The target is alpha-galactosidase from Lasiodiplodia.

Target sequence: MVAKQAVLAGLIALCRHAAAVVRTSTPQLGWNSYNYYSCFPNETIIKENAQGLVDLGLAEKGYDIVTTDCGWPSTNRTADGRITWNSTLFPSGFPALGEYIHDLGLQFGLYSGAGRWQCNTDPEHIFLVASLGYETEDAQSFAEWGGDALKYDNCWANETEDTHPLLNSISPS

Starting binder sequence: MMRLPGYRLVSARIVPSDDPDRPDDRAVLAVRRSPDGRIMRIFISPHADDRDIEGIETTEYPDGSAAVKPVYR

Folding the sequences together gives this model.
Amino acid sequence: MVAKQAVLAGLIALCRHAAAVVRTSTPQLGWNSYNYYSCFPNETIIKENAQGLVDLGLAEKGYDIVTTDCGWPSTNRTADGRITWNSTLFPSGFPALGEYIHDLGLQFGLYSGAGRWQCNTDPEHIFLVASLGYETEDAQSFAEWGGDALKYDNCWANETEDTHPLLNSISPS
Amino acid sequence: MMRLPGYRLVSARIVPSDDPDRPDDRAVLAVRRSPDGRIMRIFISPHADDRDIEGIETTEYPDGSAAVKPVYR
């Protein structure tokens, strides 16, 4: 067995850096808007809970990632295909939100998905975009906005089914 | 598959999911680093209709970046 490490599907042998701080047992801990607010985050909610992690001493114990989950983007991408935040919900924008979180000593977590739309069952939010077909551009935007972590969800991620179930039940005429 | 051009893939590992609706599920944590040392951690959730991740596939690109895809069983 000449390349035994290469035949194991659960490992990446080409990543040899010992300095990587990768938690093999759990993801980085923190606060995620979905767990209490479902897909209805806004800038005030994020900032208040970020401050809460600091005030309660949780950030110094390693609970330092503040994640804005589903519900955050504008309904439409820009004309050149860029995902953007809903400016009514996030009037300062994600770059400024990321700076606020960083100024608290916290990490900025973001959310998208591998499919066409976010994992959202609320009828008012069923067409919020995810990253299918825009994976590279969206990852670049998240990094430019100061993102430290990305929760990458999987609703409608089947590459042969890029239509939301409610769109299939709605006549396109 | 999501990749971050110019960022090198540092590691990809199967980890416990942090989704409260899926306490027994697994996810993939892919860690990427820019040339100037910035880190991006991407947590890839299991497919909605395939709850178990059994492995990881990577696709390397000429710029040194890589896409990471969960393998399900």
């Amino acid at each position: 067995m000449v390349a035994k490490q290469a035949v194991l599907a659960g490992l990446i042998a080409l990543c040899r850096h010992a300095a990587a701080v990768v938690r093999t047992s759990t993801p980085q801990l923190g606060w995620n808007s979905y767990n209490y607010y479902s897909c209805f985050p806004n800038e005030t909610i994020i900032k208040e809970n970020a401050q809460g992690l600091v005030d309660l001493g949780l950030a110094e114990k390693g609970y330092d990632i503040v994640t804005t989950d589903c519900g955050w983007p504008s309904t439409n991408r820009t004309a050149d295909g860029r995902i953007t935040w809903n400016s009514t919900l996030f009037p300062s924008g994600f770059p400024a939100l990321g700076e606020y979180i960083h100024d608290l000593g916290l990490q900025f977590g973001l959310y998208s998905g591998a499919g066409r739309w976010q994992c959202n069952t609320d009828p008012e939010h069923i067409f919020l975009v995810a990253s299918l077909g825009y994976e590279t551009e969206d990852a670049q935007s998240f990094a430019e906005w100061g993102g430290d972590a990305l929760k990458y969800d999987n609703c409608w991620a089947n590459e042969t089914e890029d239509t939301h179930p409610l769109l299939n039940s709605i006549s396109p005429s | 598959m999501m990749r971050l051009p110019g960022y090198r893939l540092v590691s990809a590992r199967i980890v416990p999911s942090d989704d409260p609706d899926r306490p027994d599920d697994r996810a993939v944590l892919a860690v990427r680093r820019s040339p100037d040392g910035r880190i991006m951690r991407i947590f890839i959730s299991p497919h909605a209709d395939d709850r178990d991740i059994e492995g990881i596939e990577t696709t390397e690109y000429p710029d040194g970046s890589a896409a990471v895809k969960p393998v399900y069983r």

All structures and binding changes described here come from a computational model that judges predicted interfaces, and none is measured.

## Trial 1: M2I

The swap M2I is predicted to be tolerated, ranking about level with the starting design. From a binder loop, M2 rests against the target's helix residues E135 and A139 and its strand residues L150 and Y152. The shorter, branched isoleucine keeps only A139 and Y152, and the pose shifts, taking binder D18 away from target P27. A hydrophobic side chain with less reach seems adequate here, but it offers no gain, so the start remains the running best.

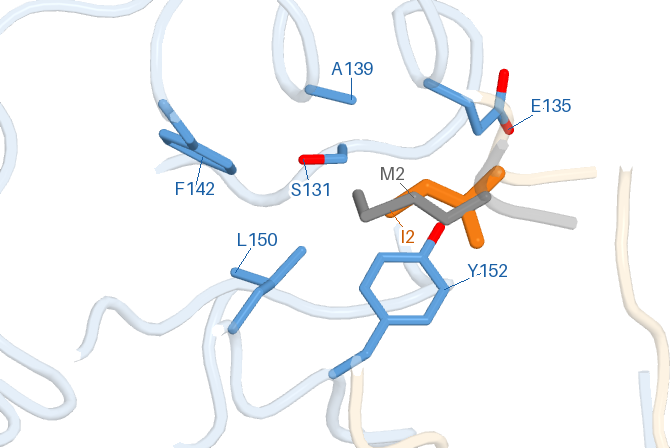
M2I beside target E135, A139, L150 and Y152, with the old side chain in gray, the new one in orange and the target's residues in blue. Only one of the repeated predictions is pictured each time, with dashes for its possible hydrogen bonds; the text goes by what most predictions agree on, which may be fewer bonds.

## Trial 2: R41T

With R41T, predicted affinity is essentially unchanged. R41 lies in the binder's third strand, where its backbone hydrogen-bonds to target D148 and L150, while the residue also bonds to Q107 and packs against A149. Threonine preserves only the backbone bonds. In the shifted pose, binder L29 meets target P27, while binder L4 and D18 leave target Q140 and P27, respectively. The backbone pairing probably matters more than the arginine's reach. The swap is not kept.

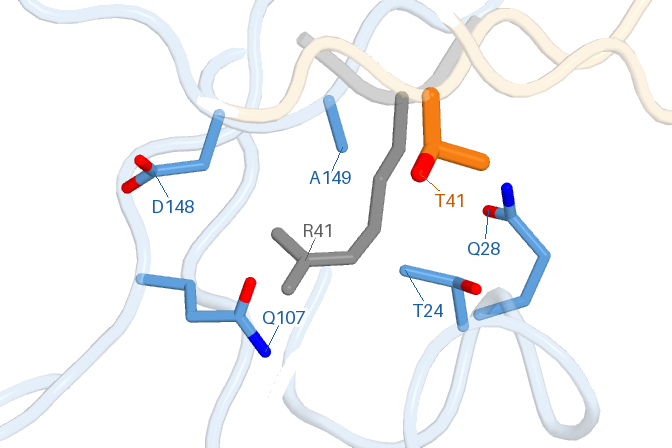
R41T with target Q107, D148 and A149.

## Trial 3: R41Y

R41Y ranks lower than the running best and is dropped. Tyrosine retains the backbone bonds and the contact with target A149, but loses the bond to Q107, and binder D18 again leaves target P27 as the pose moves. Threonine has both losses without a penalty, so they do not explain the difference. A bulky, rigid ring may simply be harder to accommodate here.

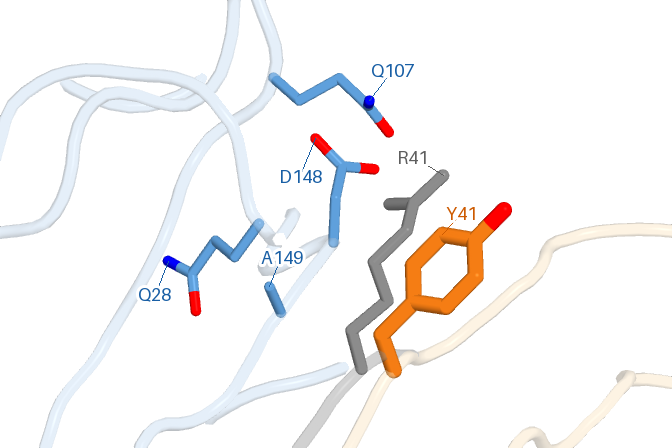
R41Y with target Q107, D148 and A149.

## Trial 4: V15Q

V15Q leaves the ranking about where it is. Neither valine nor glutamine makes steady contact with the target from this position in the binder's first strand, which may be why a polar replacement matters little. Binder F43 picks up a contact with target Q28, without a clear benefit, and the running best stands.

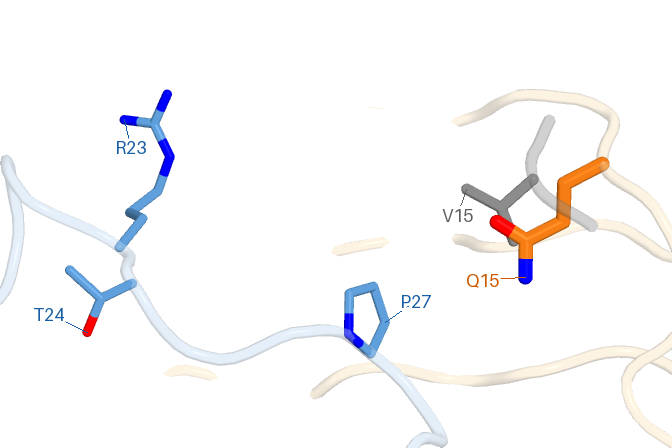
V15Q with target R23, T24 and P27.

## Trial 5: Y7F, L9D, R38Y

Together, Y7F, L9D and R38Y are predicted to be severely damaging, and the model cannot place the variant reliably. In the running best, the binder's loop residue Y7 lies against target A143, R38 in the third strand only grazes it, and L9 in the first strand has no stable target contact. Replacing a strand leucine with a charged aspartate could unsettle the binder's own fold, but none of these swaps is tested alone. All are discarded.

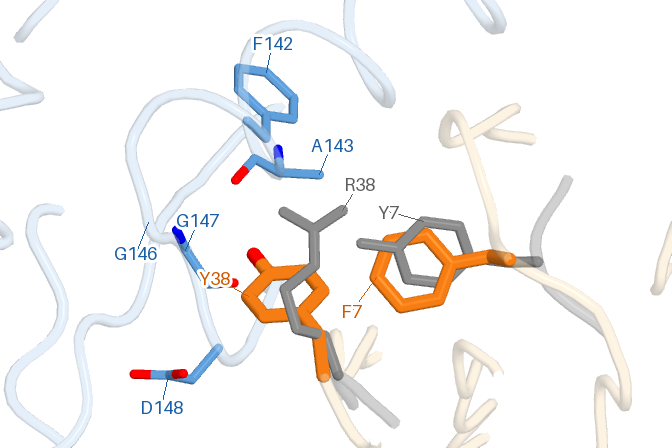
R38Y and Y7F, laid onto the earlier design's pose, with target F142, A143, G147 and D148.

## Trial 6: L4R, I14V, I56P

Predicted affinity decreases sharply with L4R, I14V and I56P, and no dependable pose emerges. Binder L4 normally covers A139, Q140 and A143 on the target helix, where a charged arginine may be a poor match for the small alanine side chains. I14 and I56 sit in the binder's first and fourth strands, with no steady hold on the target. Proline lacks a backbone NH and often disrupts strands, so damage to the fold is another possible cause. The set is rejected.

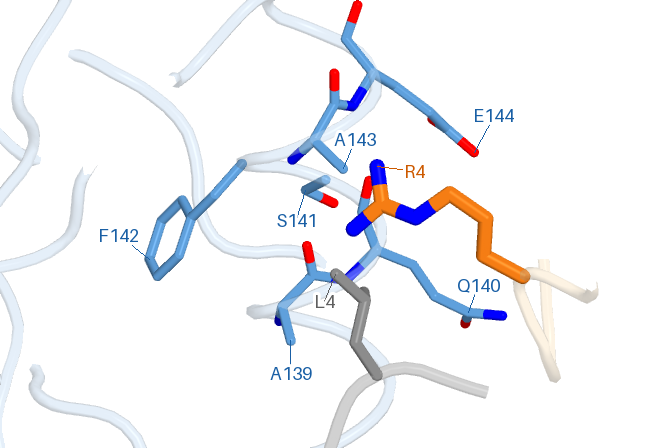
L4R, laid onto the earlier design's pose, with target A139, Q140 and A143.

## Trial 7: V15Y, D18Y, I39L

The combination of V15Y, D18Y and I39L is predicted to be tolerated, with no real change in rank. The pose shifts and binder Y15 now packs against target P27, while position 18, which used to touch that proline, only brushes Q28. In the third strand, binder L39 skims target G147 and D148 just as isoleucine does. One contact with P27 appears to replace another, and the swaps are not carried forward.

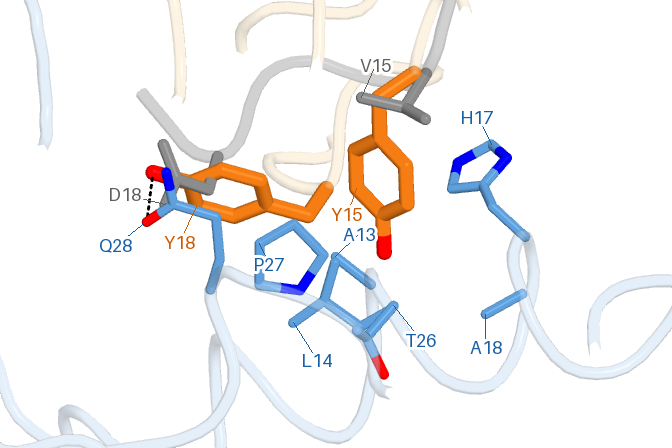
D18Y and V15Y, with the old binder laid onto the new pose, near target T26, P27 and Q28.

## Trial 8: R13Y, P20A, I56R

A variant carrying R13Y, P20A and I56R ranks lower. Binder position 13 loses its faint contact with target V22 and T24, the new loop alanine at 20 just reaches target Q28, and position 56 still makes no steady contact. As the pose moves, binder H47 gains a hydrogen bond to target N158 and binder L4 leaves target Q140. These small changes do not account well for the decline, which may arise within the binder. The running best is unchanged.

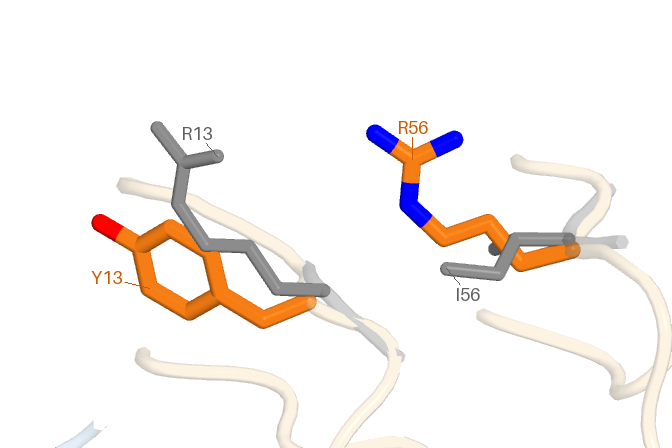
R13Y and I56R, with the old binder laid onto the new pose and no target residue close enough to be drawn.

## Trial 9: F43E

On its own, F43E makes little difference to predicted affinity. Binder F43, in the third strand, forms backbone hydrogen bonds with target L150 and Y152 and packs against P27. Glutamate keeps the bonds and gives up the packing, which suggests that the ring is dispensable.

The pose also adjusts. Binder R38 bonds to the backbone of target A143 and binder S45 meets target D153, but binder D18 leaves target P27 and binder D19 approaches the like-charged D153. These gains and losses may cancel. The start remains the running best.

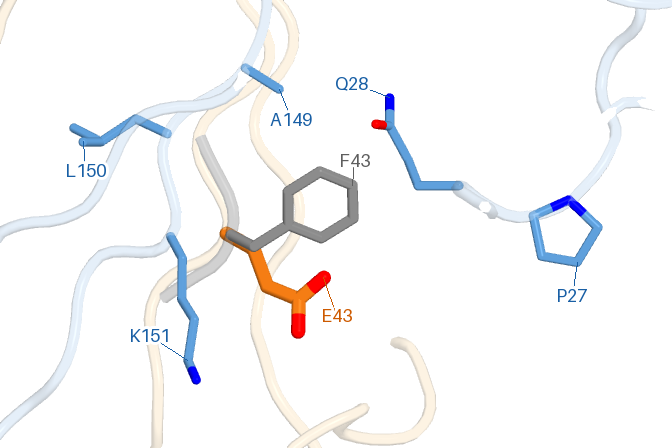
F43E with target P27, L150 and K151.

## Trial 10: M2L, L4H, P16E

M2L, L4H and P16E are jointly predicted to be damaging. Leucine at binder position 2 loses target L150, and histidine at 4 holds A139 but not Q140 or A143. Binder M40 also leaves target F142 in the shifted pose. Elsewhere, binder E16 forms a salt bridge with target R23, where proline only grazes S25 and T26, and binder S45 touches target D153. Thinner packing along the target helix may outweigh those additions, though the swaps cannot be separated. None is kept.

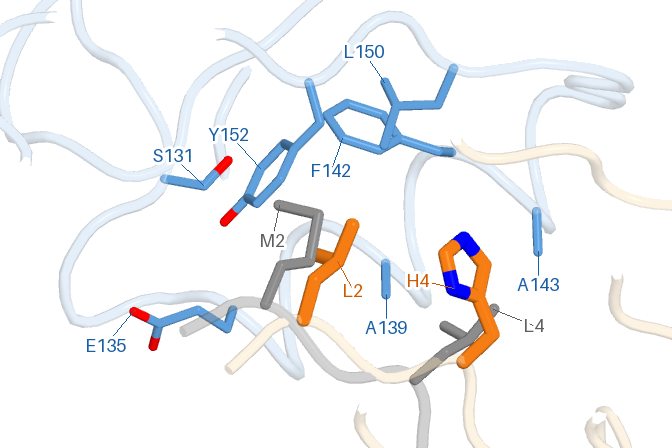
M2L and L4H with target E135, A139, A143, L150 and Y152.

## Trial 11: R3E, R13K, I42L

Predicted affinity decreases with R3E, R13K and I42L. Binder position 3 stays at the fringe of target E135, T136 and A139, now carrying the same charge as E135. K13 loses the arginine's slight target contact, while L42 packs against target L150 and Y152 as isoleucine does.

Binder R38 gains a bond to the target A143 backbone, but binder L4 leaves target Q140 and A143, and binder M40 leaves target F142. Charge repulsion or looser helix packing could contribute to the decline. The variant is set aside.

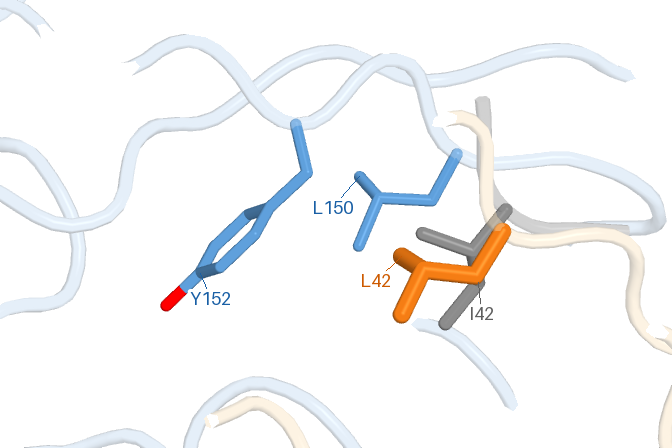
I42L with target L150 and Y152.

## Trial 12: A48F

A48F ranks about the same as the running best. In the binder loop after the third strand, alanine only just touches target N154. Phenylalanine packs against target C155 instead, and the pose shifts. Extra hydrophobic bulk at this edge seems to add little, and the swap is not retained.

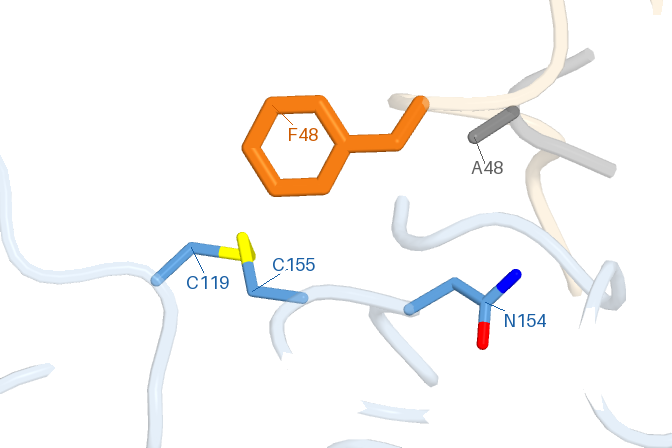
A48F with target C119, N154 and C155.

## Trial 13: M1K, S11Q, A12N

With M1K, S11Q and A12N, the design ranks far lower and its placement on the target becomes uncertain. Beforehand, binder M1 only brushes target E135, and binder S11 and A12 make no lasting target contact, so the contacts do not explain a loss this large. Larger polar side chains in the first strand might disturb the binder's fold. The starting design is still the running best.

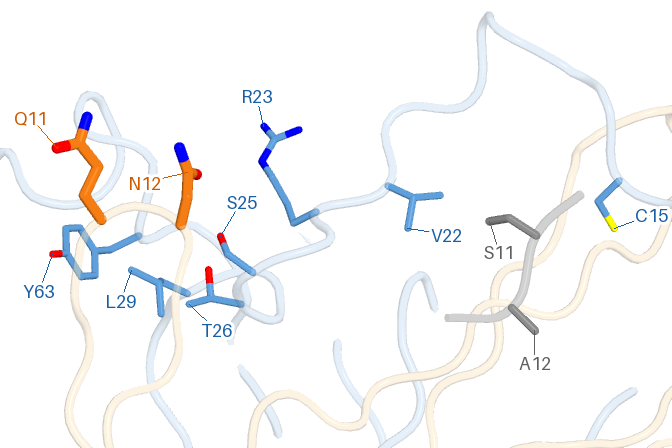
A12N and S11Q, laid onto the earlier design's pose, with target V22, R23, S25 and T26.

## Trial 14: S45Q

S45Q is predicted to be advantageous. Just past the binder's third strand, serine contributes a backbone hydrogen bond to target Y152. Glutamine keeps that bond and also packs against target K151, Y152 and D153. Its longer side chain, polar but uncharged, plausibly suits a surface that has both a lysine and an aspartate. Because this is a lone swap, the gain can be assigned to it, and the variant becomes the running best.

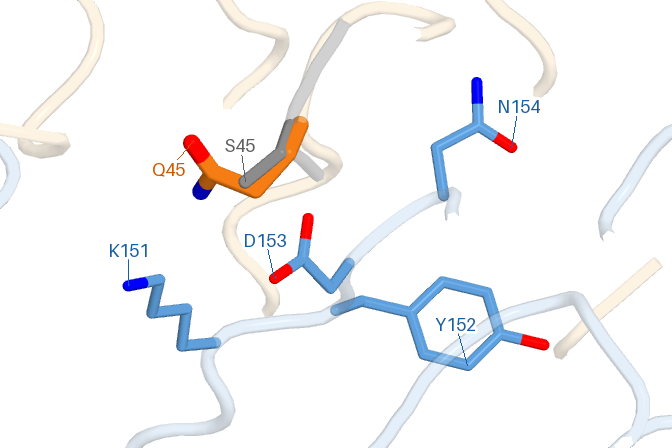
S45Q with target K151, Y152, D153 and N154.

## Trial 15: Y7W, M40F, F43E

Adding Y7W, M40F and F43E to the Q45 design increases predicted affinity. Binder W7 packs against target A143, which tyrosine only grazes in the running best. At binder position 40, phenylalanine keeps methionine's contacts with target G147, D148 and A149, and trades F142 and A143 for L150. Binder E43 again preserves the backbone bonds while releasing target P27.

Elsewhere, binder D19 forms a salt bridge with target K151 and binder D21 meets target Y34, while binder L4 leaves target A143 and binder Q45 leaves target K151. The larger rings may fill the space around the target helix and strand better. F43E is neutral alone in the starting design, but no single swap can be credited here, and all are carried forward.

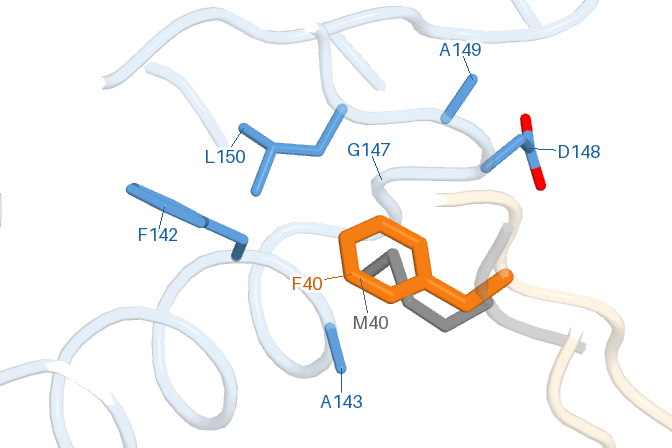
M40F with target F142, A143, G147, D148, A149 and L150.

## The resulting design

The overall best design carries Y7W, M40F, F43E and S45Q. It ranks far higher than the start, and the model is confident in its interface.

Final binder sequence: MMRLPGWRLVSARIVPSDDPDRPDDRAVLAVRRSPDGRIFRIEIQPHADDRDIEGIETTEYPDGSAAVKPVYR

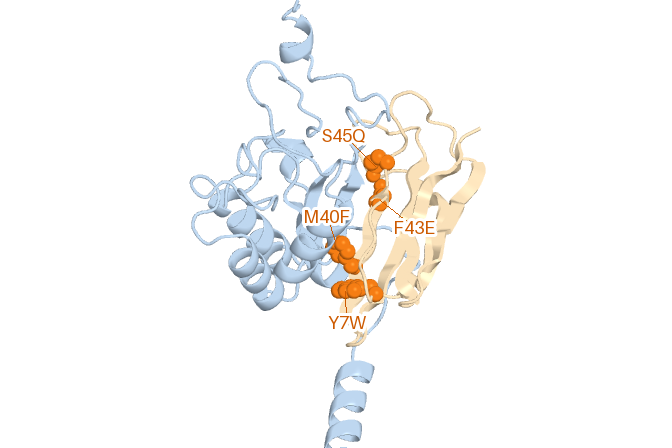
The whole final complex, with the target in pale blue, the binder in pale orange and the side chains that differ from the start as orange spheres.

## What the predictions favor

The predictions favor a binder that pairs backbone to backbone with target D148, L150 and Y152, here through binder positions 41, 43 and 45. Arginine or threonine serves at 41, and phenylalanine or glutamate at 43. The clearest single gain comes from glutamine at 45, a longer, neutral polar side chain lying along target Y152 and D153.

Hydrophobic binder residues surround this pairing. M2, I42 and I44 gather around target Y152, and M2 and I42 also reach L150. Binder L4 and P5 cover the target helix at T136, A139 and Q140. As part of a combination, aromatics are favored at binder position 7, against target A143, and at 40, along target G147 to L150.

In the final model, a binder loop adds polar contacts, none tested in isolation: D19 with target K151, D21 with target Y34 and R22 with target D153. Binder R38 also bonds to the target backbone at A143 and G147.

The predictions argue against tyrosine at binder position 41, and show no reward for added bulk near target P27 or C155. On weaker evidence from combined swaps, they also discourage polar or charged replacements for binder L4, a negative charge beside target E135, and proline or new polar residues at strand positions that may support the binder's fold.